Engineer: The target is an archaeal DUF2769 domain-containing protein, possibly just one domain of it: MEKFLQIAKSMEGMSKEELAKSLEGKKSMCICGNCPSYDECTKNKEELLFCAIGKSECMITMKGCVCPSCPVTSDMGLTHSYFCTRGSEKQQRGM

The starting binder is an antibody Fv: VH: DVQLKQSGSSLVQPSQSLSVTCTVSGFSLTIHQDHWVRQSPGKGLEWLGVIWEEDFTLYNAAFISRLSITKDNSKSQVFFKMNSLQARDTAIYYCARQTTKPEYDHFKFYWGQGTSVTVSS VL: DIQVTQTPSSLSASLGGKVTITCKTSQDVKILLAWYQHKPGKGPRLLIHYATILQPGIPSRFSGSGSGRDYSFSISNLEPEDIATYYCLQFFTQGTFGGGTKLEIK

Here is the predicted structure of the unmutated complex.
């Protein structure tokens, strides 16, 4: 089973508290705040972890994507990118 | 599986342009970014820039005024052009692909064979 | 731009010995720092990713540590095949290599 699918299945088995703690840990590894595309809107809203949480509420003008180099990509086995404008890994897989 | 083949001129006159084409095979068209790196005798490795599959680019600030990276996804080709070459630009120029596909190693770049470029004085 | 200062620029060490190379970045790169081995006529070889994680197939005598702006790379039990130039690479934003460390073994 692919790494992301194993992790997604594992997260479905978590309690609400376990999931929140897991997501908070992933935010600490998140590098979205230093992406060329991270703007004042995303900064002011303190948005992170688009790959797991979903598309930004902001109107982002893309200037590149650092997600392939992000520790969360390796940690979760992510295969997509541009999460801040295209949605989470699950959403981009149609899950 | 994944192979990057580079083609382009190896001898350049001062103030002329360098063009290198990187052709990728053994890779399905998915999310990727293509980097360009050079290795010069006195300076070692220098990162030059990157292009994403949607044509976004980011360039090393020292090169931004004379560097252009473009691509043709239908041919699996990335084009590197650098203008106004001088003797200090003599180096081996590499393309390298980074991908997020699960069957590829996220930590590994797939490197071209390099293009040895000499700028005669 | 993030500046990367790699020291020393060269090292000479004995077989079976240990060497340590450091990279200091001008700002926090949040462990997005890799270590590469480069030998003439070959493309760079990734040894360590995310400051501490060994690539598959890389011997455990290679190690990395650090966080923030300060990163270290060590090779213990030096072998003849370790003769190379070593580079750190920050990839937090655009990539920046350190200046390199040429390792010689006596």
């Amino acid at each position: 089973m692919e790494k992301f699918l194993q992790i997604a299945k594992s997260m479905e088995g978590m309690s609400k508290e376990e999931l929140a703690k897991s997501l908070e840990g992933k935010k600490s590894m998140c590098i979205c705040g230093n992406c060329p595309s991270y703007d004042e809107c995303t900064k002011n809203k303190e948005e992170l972890l688009f790959c797991a949480i979903g598309k930004s509420e902001c109107m982002i003008t893309m200037k590149g994507c650092v997600c392939p180099s992000c520790p969360v990509t390796s940690d979760m086995g992510l295969t997509h990118s541009y999460f801040c404008t295209r949605g989470s890994e699950k959403q981009q897989r149609g899950m | 599986d994944v192979q990057l083949k580079q083609s382009g001129s190896s001898l350049v006159q001062p103030s002329q342009s360098l063009s290198v084409t990187c052709t990728v095979s053994g890779f399905s068209l998915t999310i990727h970014q293509d980097h360009w790196v050079r290795q010069s005798p006195g300076k070692g490795l220098e990162w030059l820039g990157v292009i994403w599959e949607e044509d976004f680019t980011l360039y090393n600030a020292a090169f931004i005024s004379r560097l252009s990276i473009t691509k043709d996804n239908s041919k699996s080709q990335v084009f590197f052009k650098m203008n106004s070459l001088q003797a200090r630009d003599t180096a081996i120029y590499y393309c390298a692909r980074q991908t997020t596909k699960p069957e590829y190693d996220h930590f590994k770049f797939y490197w071209g064979q390099g293009t040895s470029v000499t700028v005669s004085s | 731009d993030i500046q990367v200062t790699q020291t020393p620029s060269s090292l000479s060490a004995s077989l079976g010995g240990k060497v340590t190379i450091t990279c200091k970045t001008s700002q926090d790169v949040k462990i997005l720092l890799a270590w590469y081995q480069h030998k003439p006529g070959k493309g760079p070889r990734l040894l360590i990713h995310y400051a501490t994680i060994l690539q598959p197939g890389i011997p455990s005598r290679f190690s990395g540590s650090g966080s923030g702006r300060d990163y270290s790379f060590s090779i213990s039990n030096l072998e003849p095949e370790d003769i190379a130039t070593y580079y750190c690479l920050q990839f937090f934003t655009q990539g920046t290599f350190g200046g390199g460390t040429k390792l010689e073994i006596k």

Where do they meet?

Analyst: All structures and outcomes here are computed predictions, not measurements, and real binding may differ. Numbering is sequential along each chain, and binder residues are marked VH or VL.

CDR-H2 lies against the target loop from M62 to C65 and reaches target Y82 and R86. CDR-H1 and CDR-H3 meet target P68, S69 and the loop from T79 to S81. The light chain rests on target I31, N34, S69 and P71, all in helices.

Engineer: What does the first step, VH E53G/P102I, do?

Analyst: It gives a poorer predicted binder, so the start remains the running best. Originally VH E53 grazes target Y82 and VH P102 rests on target T79. The variant cannot be placed with confidence. Adding glycine and removing proline could each loosen a loop, but their effects are not separated.

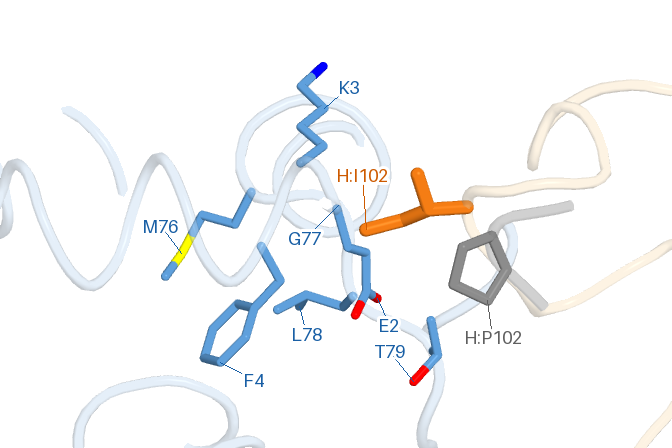
VH P102I laid onto the earlier pose near target G77, L78 and T79, with the old side chain gray, the new one orange and target residues blue. These views use one predicted model apiece and draw its polar contacts as dashes; the discussion ignores those that don't recur across predictions.

Engineer: And VH E54A/T100N?

Analyst: Predicted affinity is about the same, and the pair is not kept. Alanine gives up the salt bridge from VH E54 to target R86 and only brushes target Y82, while VH N100 sits against target P68 as threonine does. VH E53 gains a hydrogen bond to target Y82, which may offset the loss.

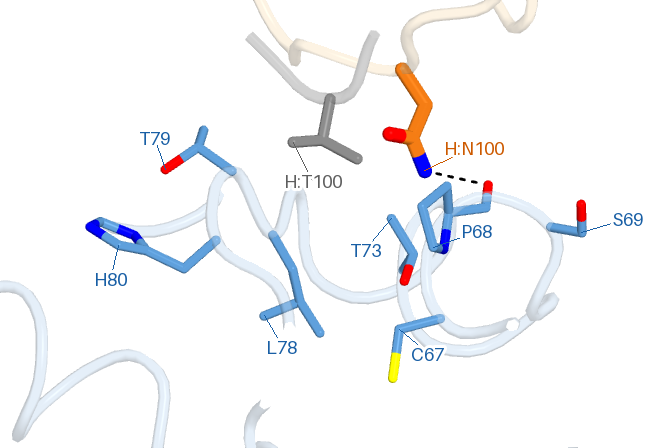
VH T100N with target P68, S69 and T79.

Engineer: What about VH P102W alone?

Analyst: The modelled interface holds level, so proline stays. Contact shifts from target T79 to target G77, and the much larger ring appears to trade one patch for another.

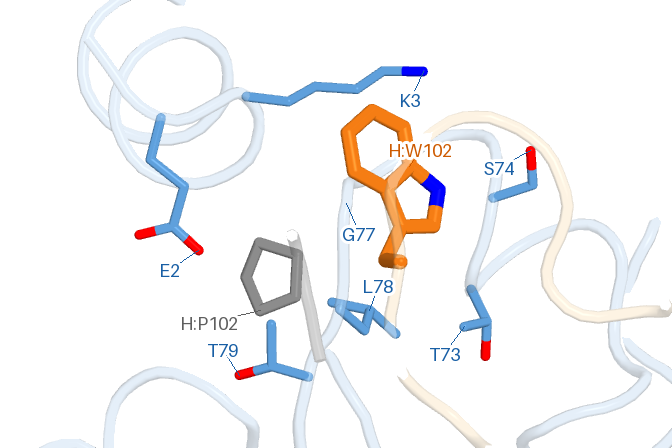
VH P102W with target G77, L78 and T79.

Engineer: How does VH I31V/VL F91G fare?

Analyst: It is expected to reduce affinity and is dropped. In the running best, VH I31 lies against target H80 and S81, and VL F91 against target S69. Both changes remove nonpolar surface, but the new pose is too uncertain to show which matters.

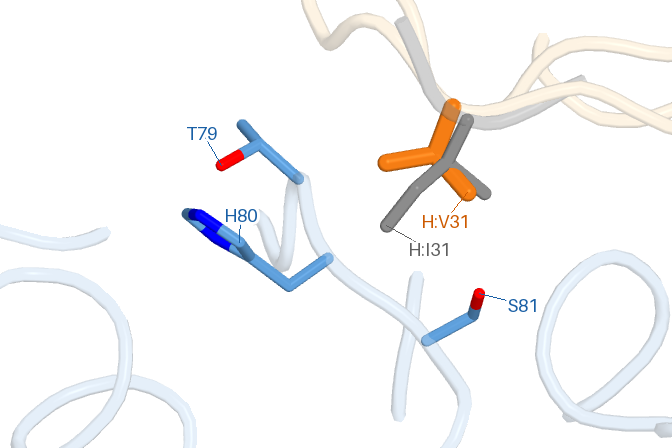
VH I31V with target T79, H80 and S81.

Engineer: What happens with VH F56Y, in CDR-H2?

Analyst: The modelled interface improves, and this becomes the running best. Phenylalanine touches target M62, K63, G64 and Y82, whereas tyrosine keeps only K63. Its neighbours rearrange, however. VH E53 settles against target Y82 and takes over the salt bridge to target R86 from VH E54, which now meets target M62. The added hydroxyl may help by favoring a different seating of the loop.

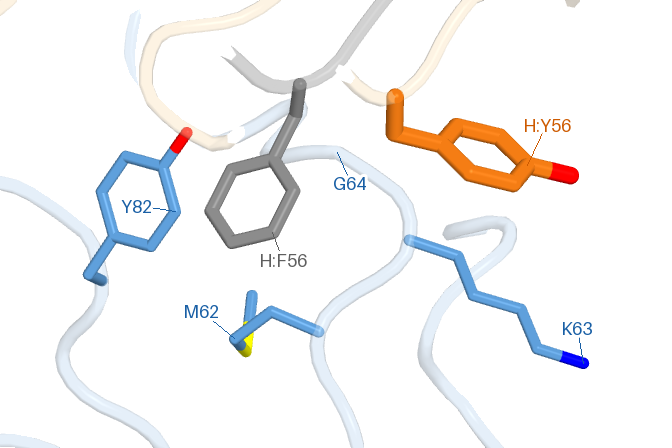
VH F56Y with target M62, K63, G64 and Y82.

Engineer: And VH K101T/Y104E, in CDR-H3?

Analyst: That makes a better predicted binder, and both changes carry forward. Neither old residue has a steady hold on the target, nor does VH T101, and VH E104 only skims target T79. Nearby, VH F107 gains contact with target T73 and T79, VH Q98 gains target P68, and VH H106 leaves target T73. The loop becomes more negative and seems to resettle, though neither change can take the credit alone.

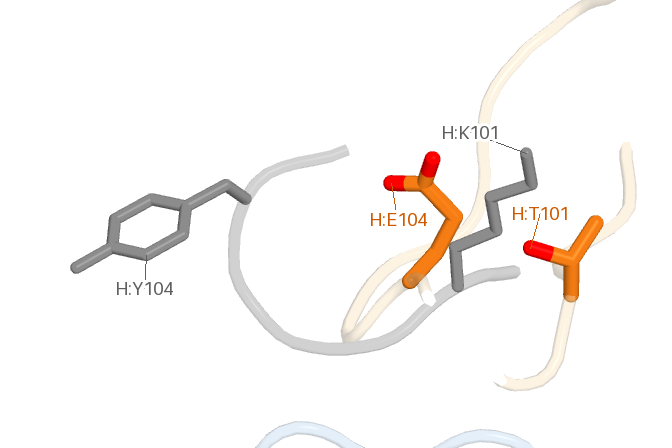
VH K101T/Y104E, with the old binder laid onto the new pose and no target residue close enough to draw.

Engineer: What does VH H106R do in that loop?

Analyst: It is expected to reduce affinity sharply, so histidine stays. Neither side chain makes lasting contact with the target. VH F107 loses target T79, while VH T100 gains a hydrogen bond to that residue's backbone. A long, positive arginine may disturb the loop, but the contacts do not fully explain so large a drop.

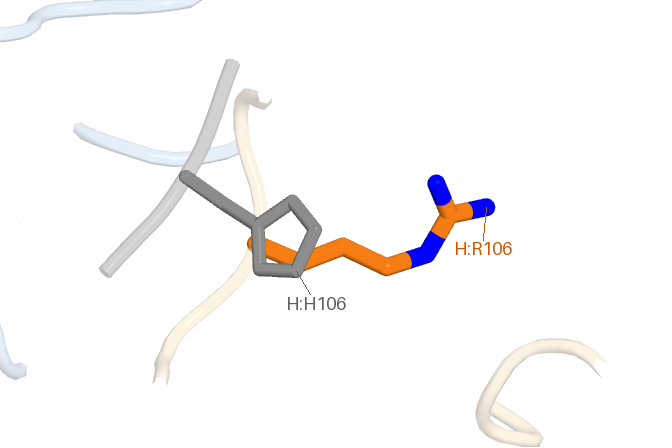
VH H106R, with no target residue near enough to show.

Engineer: And its neighbour, with VH F107W?

Analyst: This change is expected to enhance affinity and joins the running best. Phenylalanine contacts target P68, T73, T79 and H80. Tryptophan exchanges target T73 for S81, keeps the rest, and hydrogen-bonds to the backbone of target L78. Its broader ring and NH donor plausibly outweigh what VH Q98 loses, namely close contact with target P68 and a hydrogen bond to target S69.

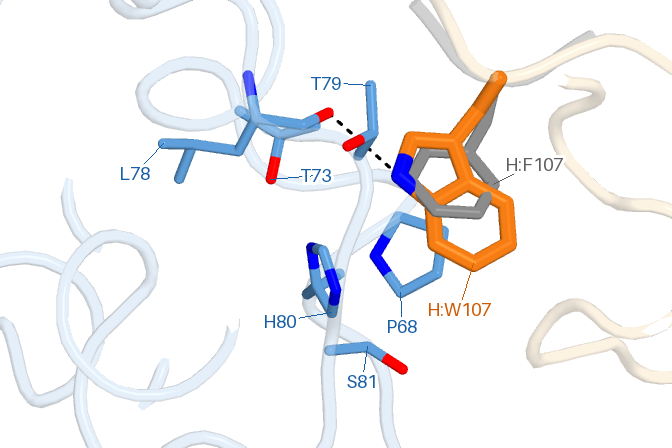
VH F107W with target P68, T73, L78, T79, H80 and S81.

Engineer: Back in CDR-H2, how does VH W52R do?

Analyst: The modelled interface deteriorates badly, and the change is discarded. VH W52 covers target G64 and C65 and hydrogen-bonds to the C65 backbone. Glycine leaves the main chain accessible to a flat ring, a fit that flexible arginine probably cannot reproduce. The variant has no reliable pose to inspect.

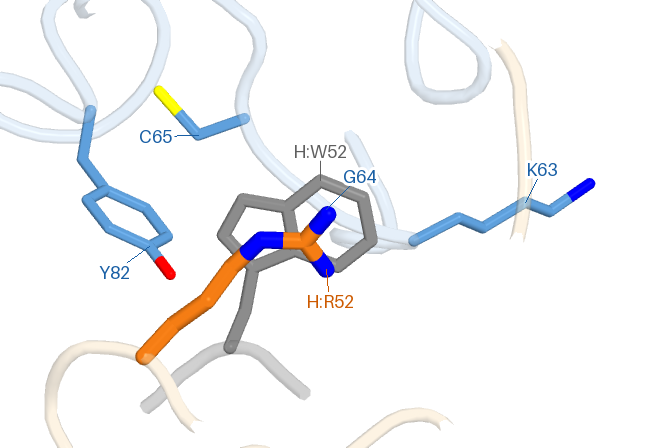
VH W52R with target K63, G64, C65 and Y82.

Engineer: What about VH I31V by itself?

Analyst: Predicted affinity hardly moves, and isoleucine stays. VH I31 now touches target H80 and Y82, and the shorter valine keeps Y82. That tolerance points toward VL F91G as the trouble in the earlier pair, although the background has since changed.

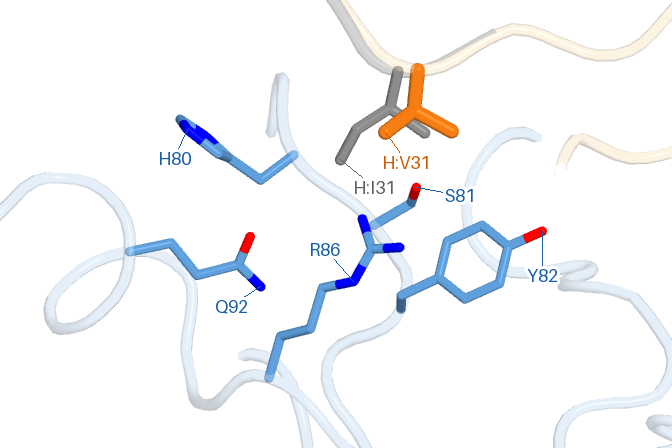
VH I31V with target H80, S81 and Y82.

Engineer: What comes of VH W52E?

Analyst: A far poorer predicted binder, which is not kept. The ring that covers target G64 and C65 is gone, and no trustworthy pose emerges. Glutamate's carboxylate also cannot donate a hydrogen bond to the backbone. Since both charges fare badly here, losing the indole ring is the likely common cause.

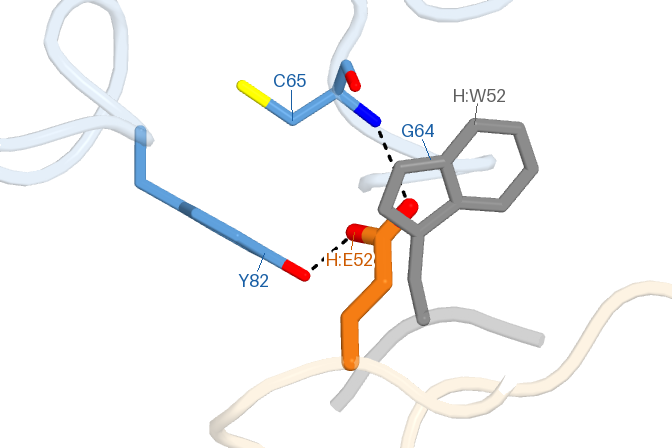
VH W52E with target G64, C65 and Y82.

Engineer: And VH W107G?

Analyst: It is expected to reduce affinity greatly, so tryptophan stays. Glycine makes a main-chain hydrogen bond with target P68 but gives up the ring's contacts there and along target L78 to S81. VH T100, P102 and H106 pick up target P68, T79 and T73 respectively, and VH D105 leaves the like-charged target E2. Apparently none of that replaces the large aromatic surface.

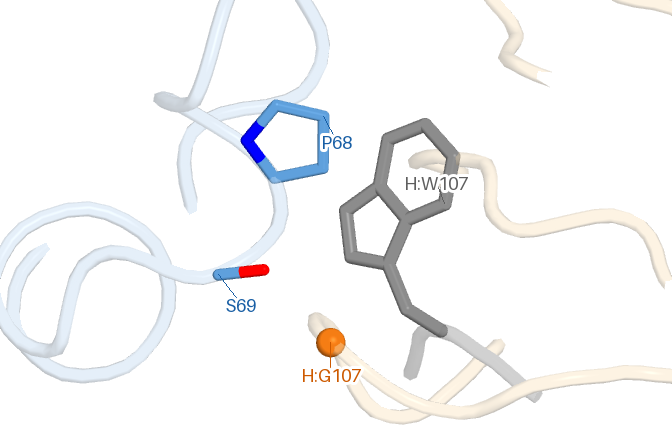
VH W107G near target P68 and S69, with the old binder laid onto the new pose.

Engineer: How does the step to VH Q98N turn out?

Analyst: The modelled interface deteriorates, and glutamine is retained. VH Q98 lightly touches target P68 and S69, while asparagine, with the same amide on a shorter arm, only grazes P68. Reach or support for CDR-H3 may matter, but such faint contacts leave the cause unclear.

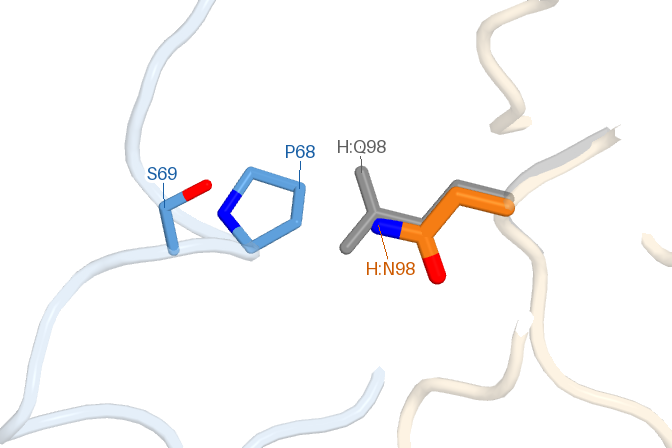
VH Q98N with target P68 and S69.

Engineer: What does VH I31L do?

Analyst: It is an equivalent predicted binder, leaving the running best in place. Leucine meets target H80 and S81 instead of H80 and Y82, and VH W107 loses target H80. Taken with valine, this suggests the position accepts aliphatic side chains of several shapes.

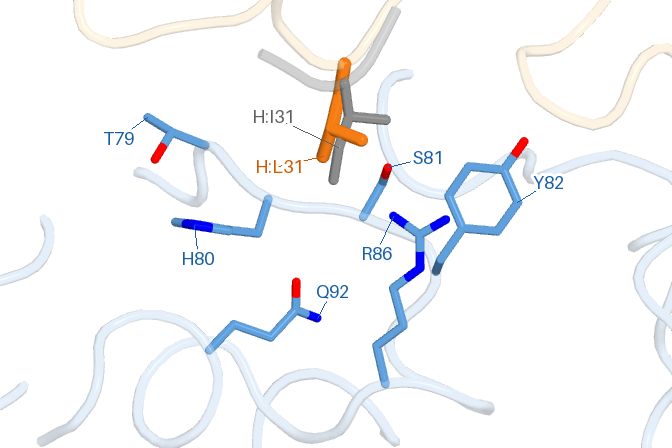
VH I31L with target H80, S81 and Y82.

Engineer: In CDR-L3, what about VL F92Q?

Analyst: Affinity is expected to stay much the same, and the change is not adopted. Phenylalanine leans on target N34, whereas glutamine scarcely reaches it, and VH I31 loses target H80. The ring's contact with this polar residue seems to contribute little.

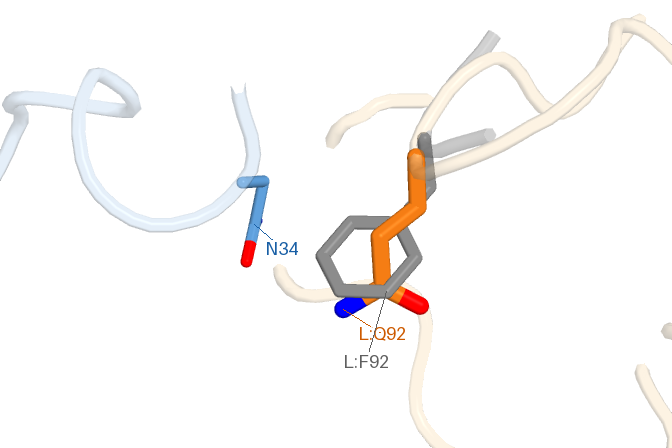
VL F92Q with target N34.

Engineer: And VH F109A?

Analyst: This is a poorer predicted binder, so phenylalanine stays. Neither residue consistently touches the target, and the contacts offer no explanation. The ring may support the base of CDR-H3 or the pairing of VH with VL.

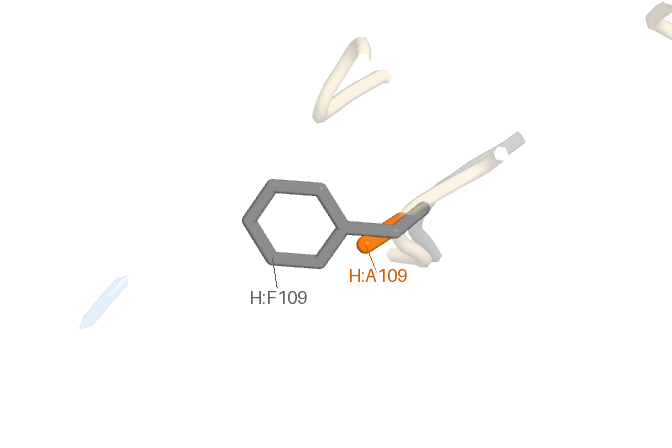
VH F109A, with no target residue within drawing range.

Engineer: What happens with VL Y50R, in CDR-L2?

Analyst: The modelled interface deteriorates severely, and the running best stands. Tyrosine lies across target S69, C70, P71 and S74 and hydrogen-bonds to the backbone of S69 and C70. Arginine replaces all this with a hydrogen bond to target S74. VH W107 also loses target H80, and VH D105 moves off target E2. A flexible, charged chain seems a poor match for this patch.

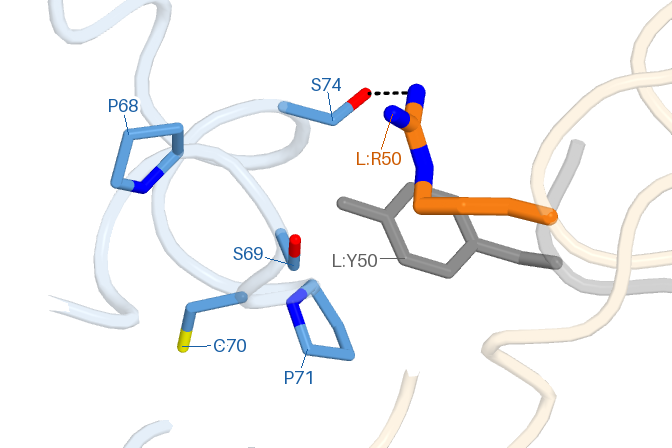
VL Y50R with target S69, C70, P71 and S74.

Engineer: And VL Y50F?

Analyst: Predicted affinity is essentially unchanged, and tyrosine stays. Phenylalanine covers the same target residues without the backbone hydrogen bonds. Set beside arginine, that suggests the ring does most of the work and the hydroxyl is dispensable.

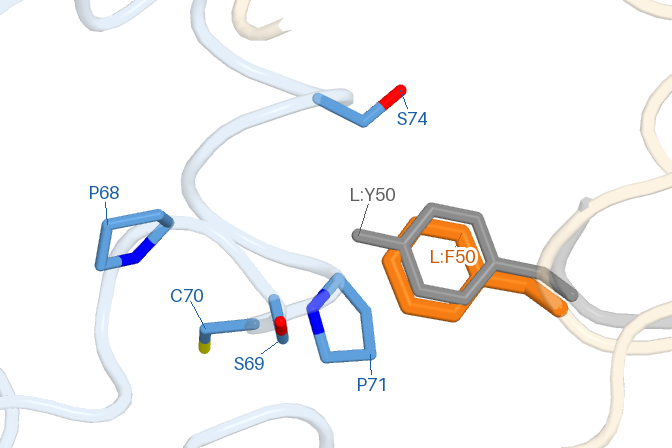
VL Y50F with target S69, C70, P71 and S74.

Engineer: Which design is best overall?

Analyst: The one carrying VH F56Y/K101T/Y104E/F107W, with VL unchanged. It is a far better predicted binder than the start, and its interface is modelled with confidence: VH: DVQLKQSGSSLVQPSQSLSVTCTVSGFSLTIHQDHWVRQSPGKGLEWLGVIWEEDYTLYNAAFISRLSITKDNSKSQVFFKMNSLQARDTAIYYCARQTTTPEEDHWKFYWGQGTSVTVSS VL: DIQVTQTPSSLSASLGGKVTITCKTSQDVKILLAWYQHKPGKGPRLLIHYATILQPGIPSRFSGSGSGRDYSFSISNLEPEDIATYYCLQFFTQGTFGGGTKLEIK

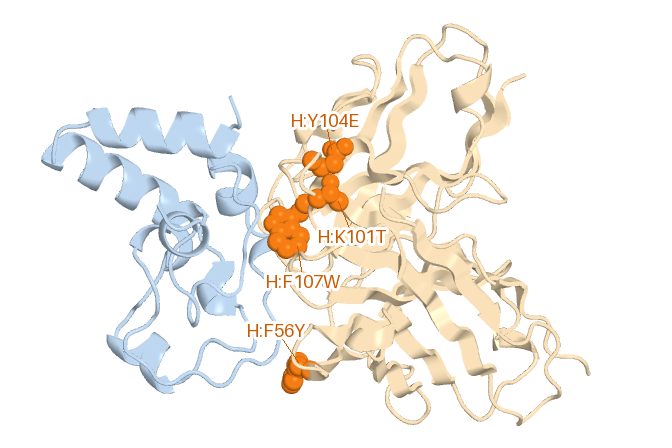
The whole final complex, with the target pale blue, the binder pale orange and the side chains of VH F56Y/K101T/Y104E/F107W as orange spheres.

Engineer: So what does this target want from a binder?

Analyst: The predictions favor aromatic rings laid against its backbone and prolines. They favor tryptophan at VH 52 over target G64 and C65, tryptophan at VH 107 between target P68 and the L78 to S81 loop, and tyrosine or phenylalanine at VL 50 beside target P71.

Around those anchors they prefer VH Y56, with VH E53 paired to target R86 and VH E54 hydrogen-bonded to target Y82 and the G64 backbone. In CDR-H3 they favor VH T101 and E104 as a pair, and keeping VH Q98, H106 and F109 despite their scant target contact. VH 31 tolerates valine or leucine, and VL 92 tolerates glutamine, while VL F91 is probably worth keeping.

They argue most strongly against a charged residue at VH 52, arginine at VL 50 or VH 106, and stripping the side chain from VH 107.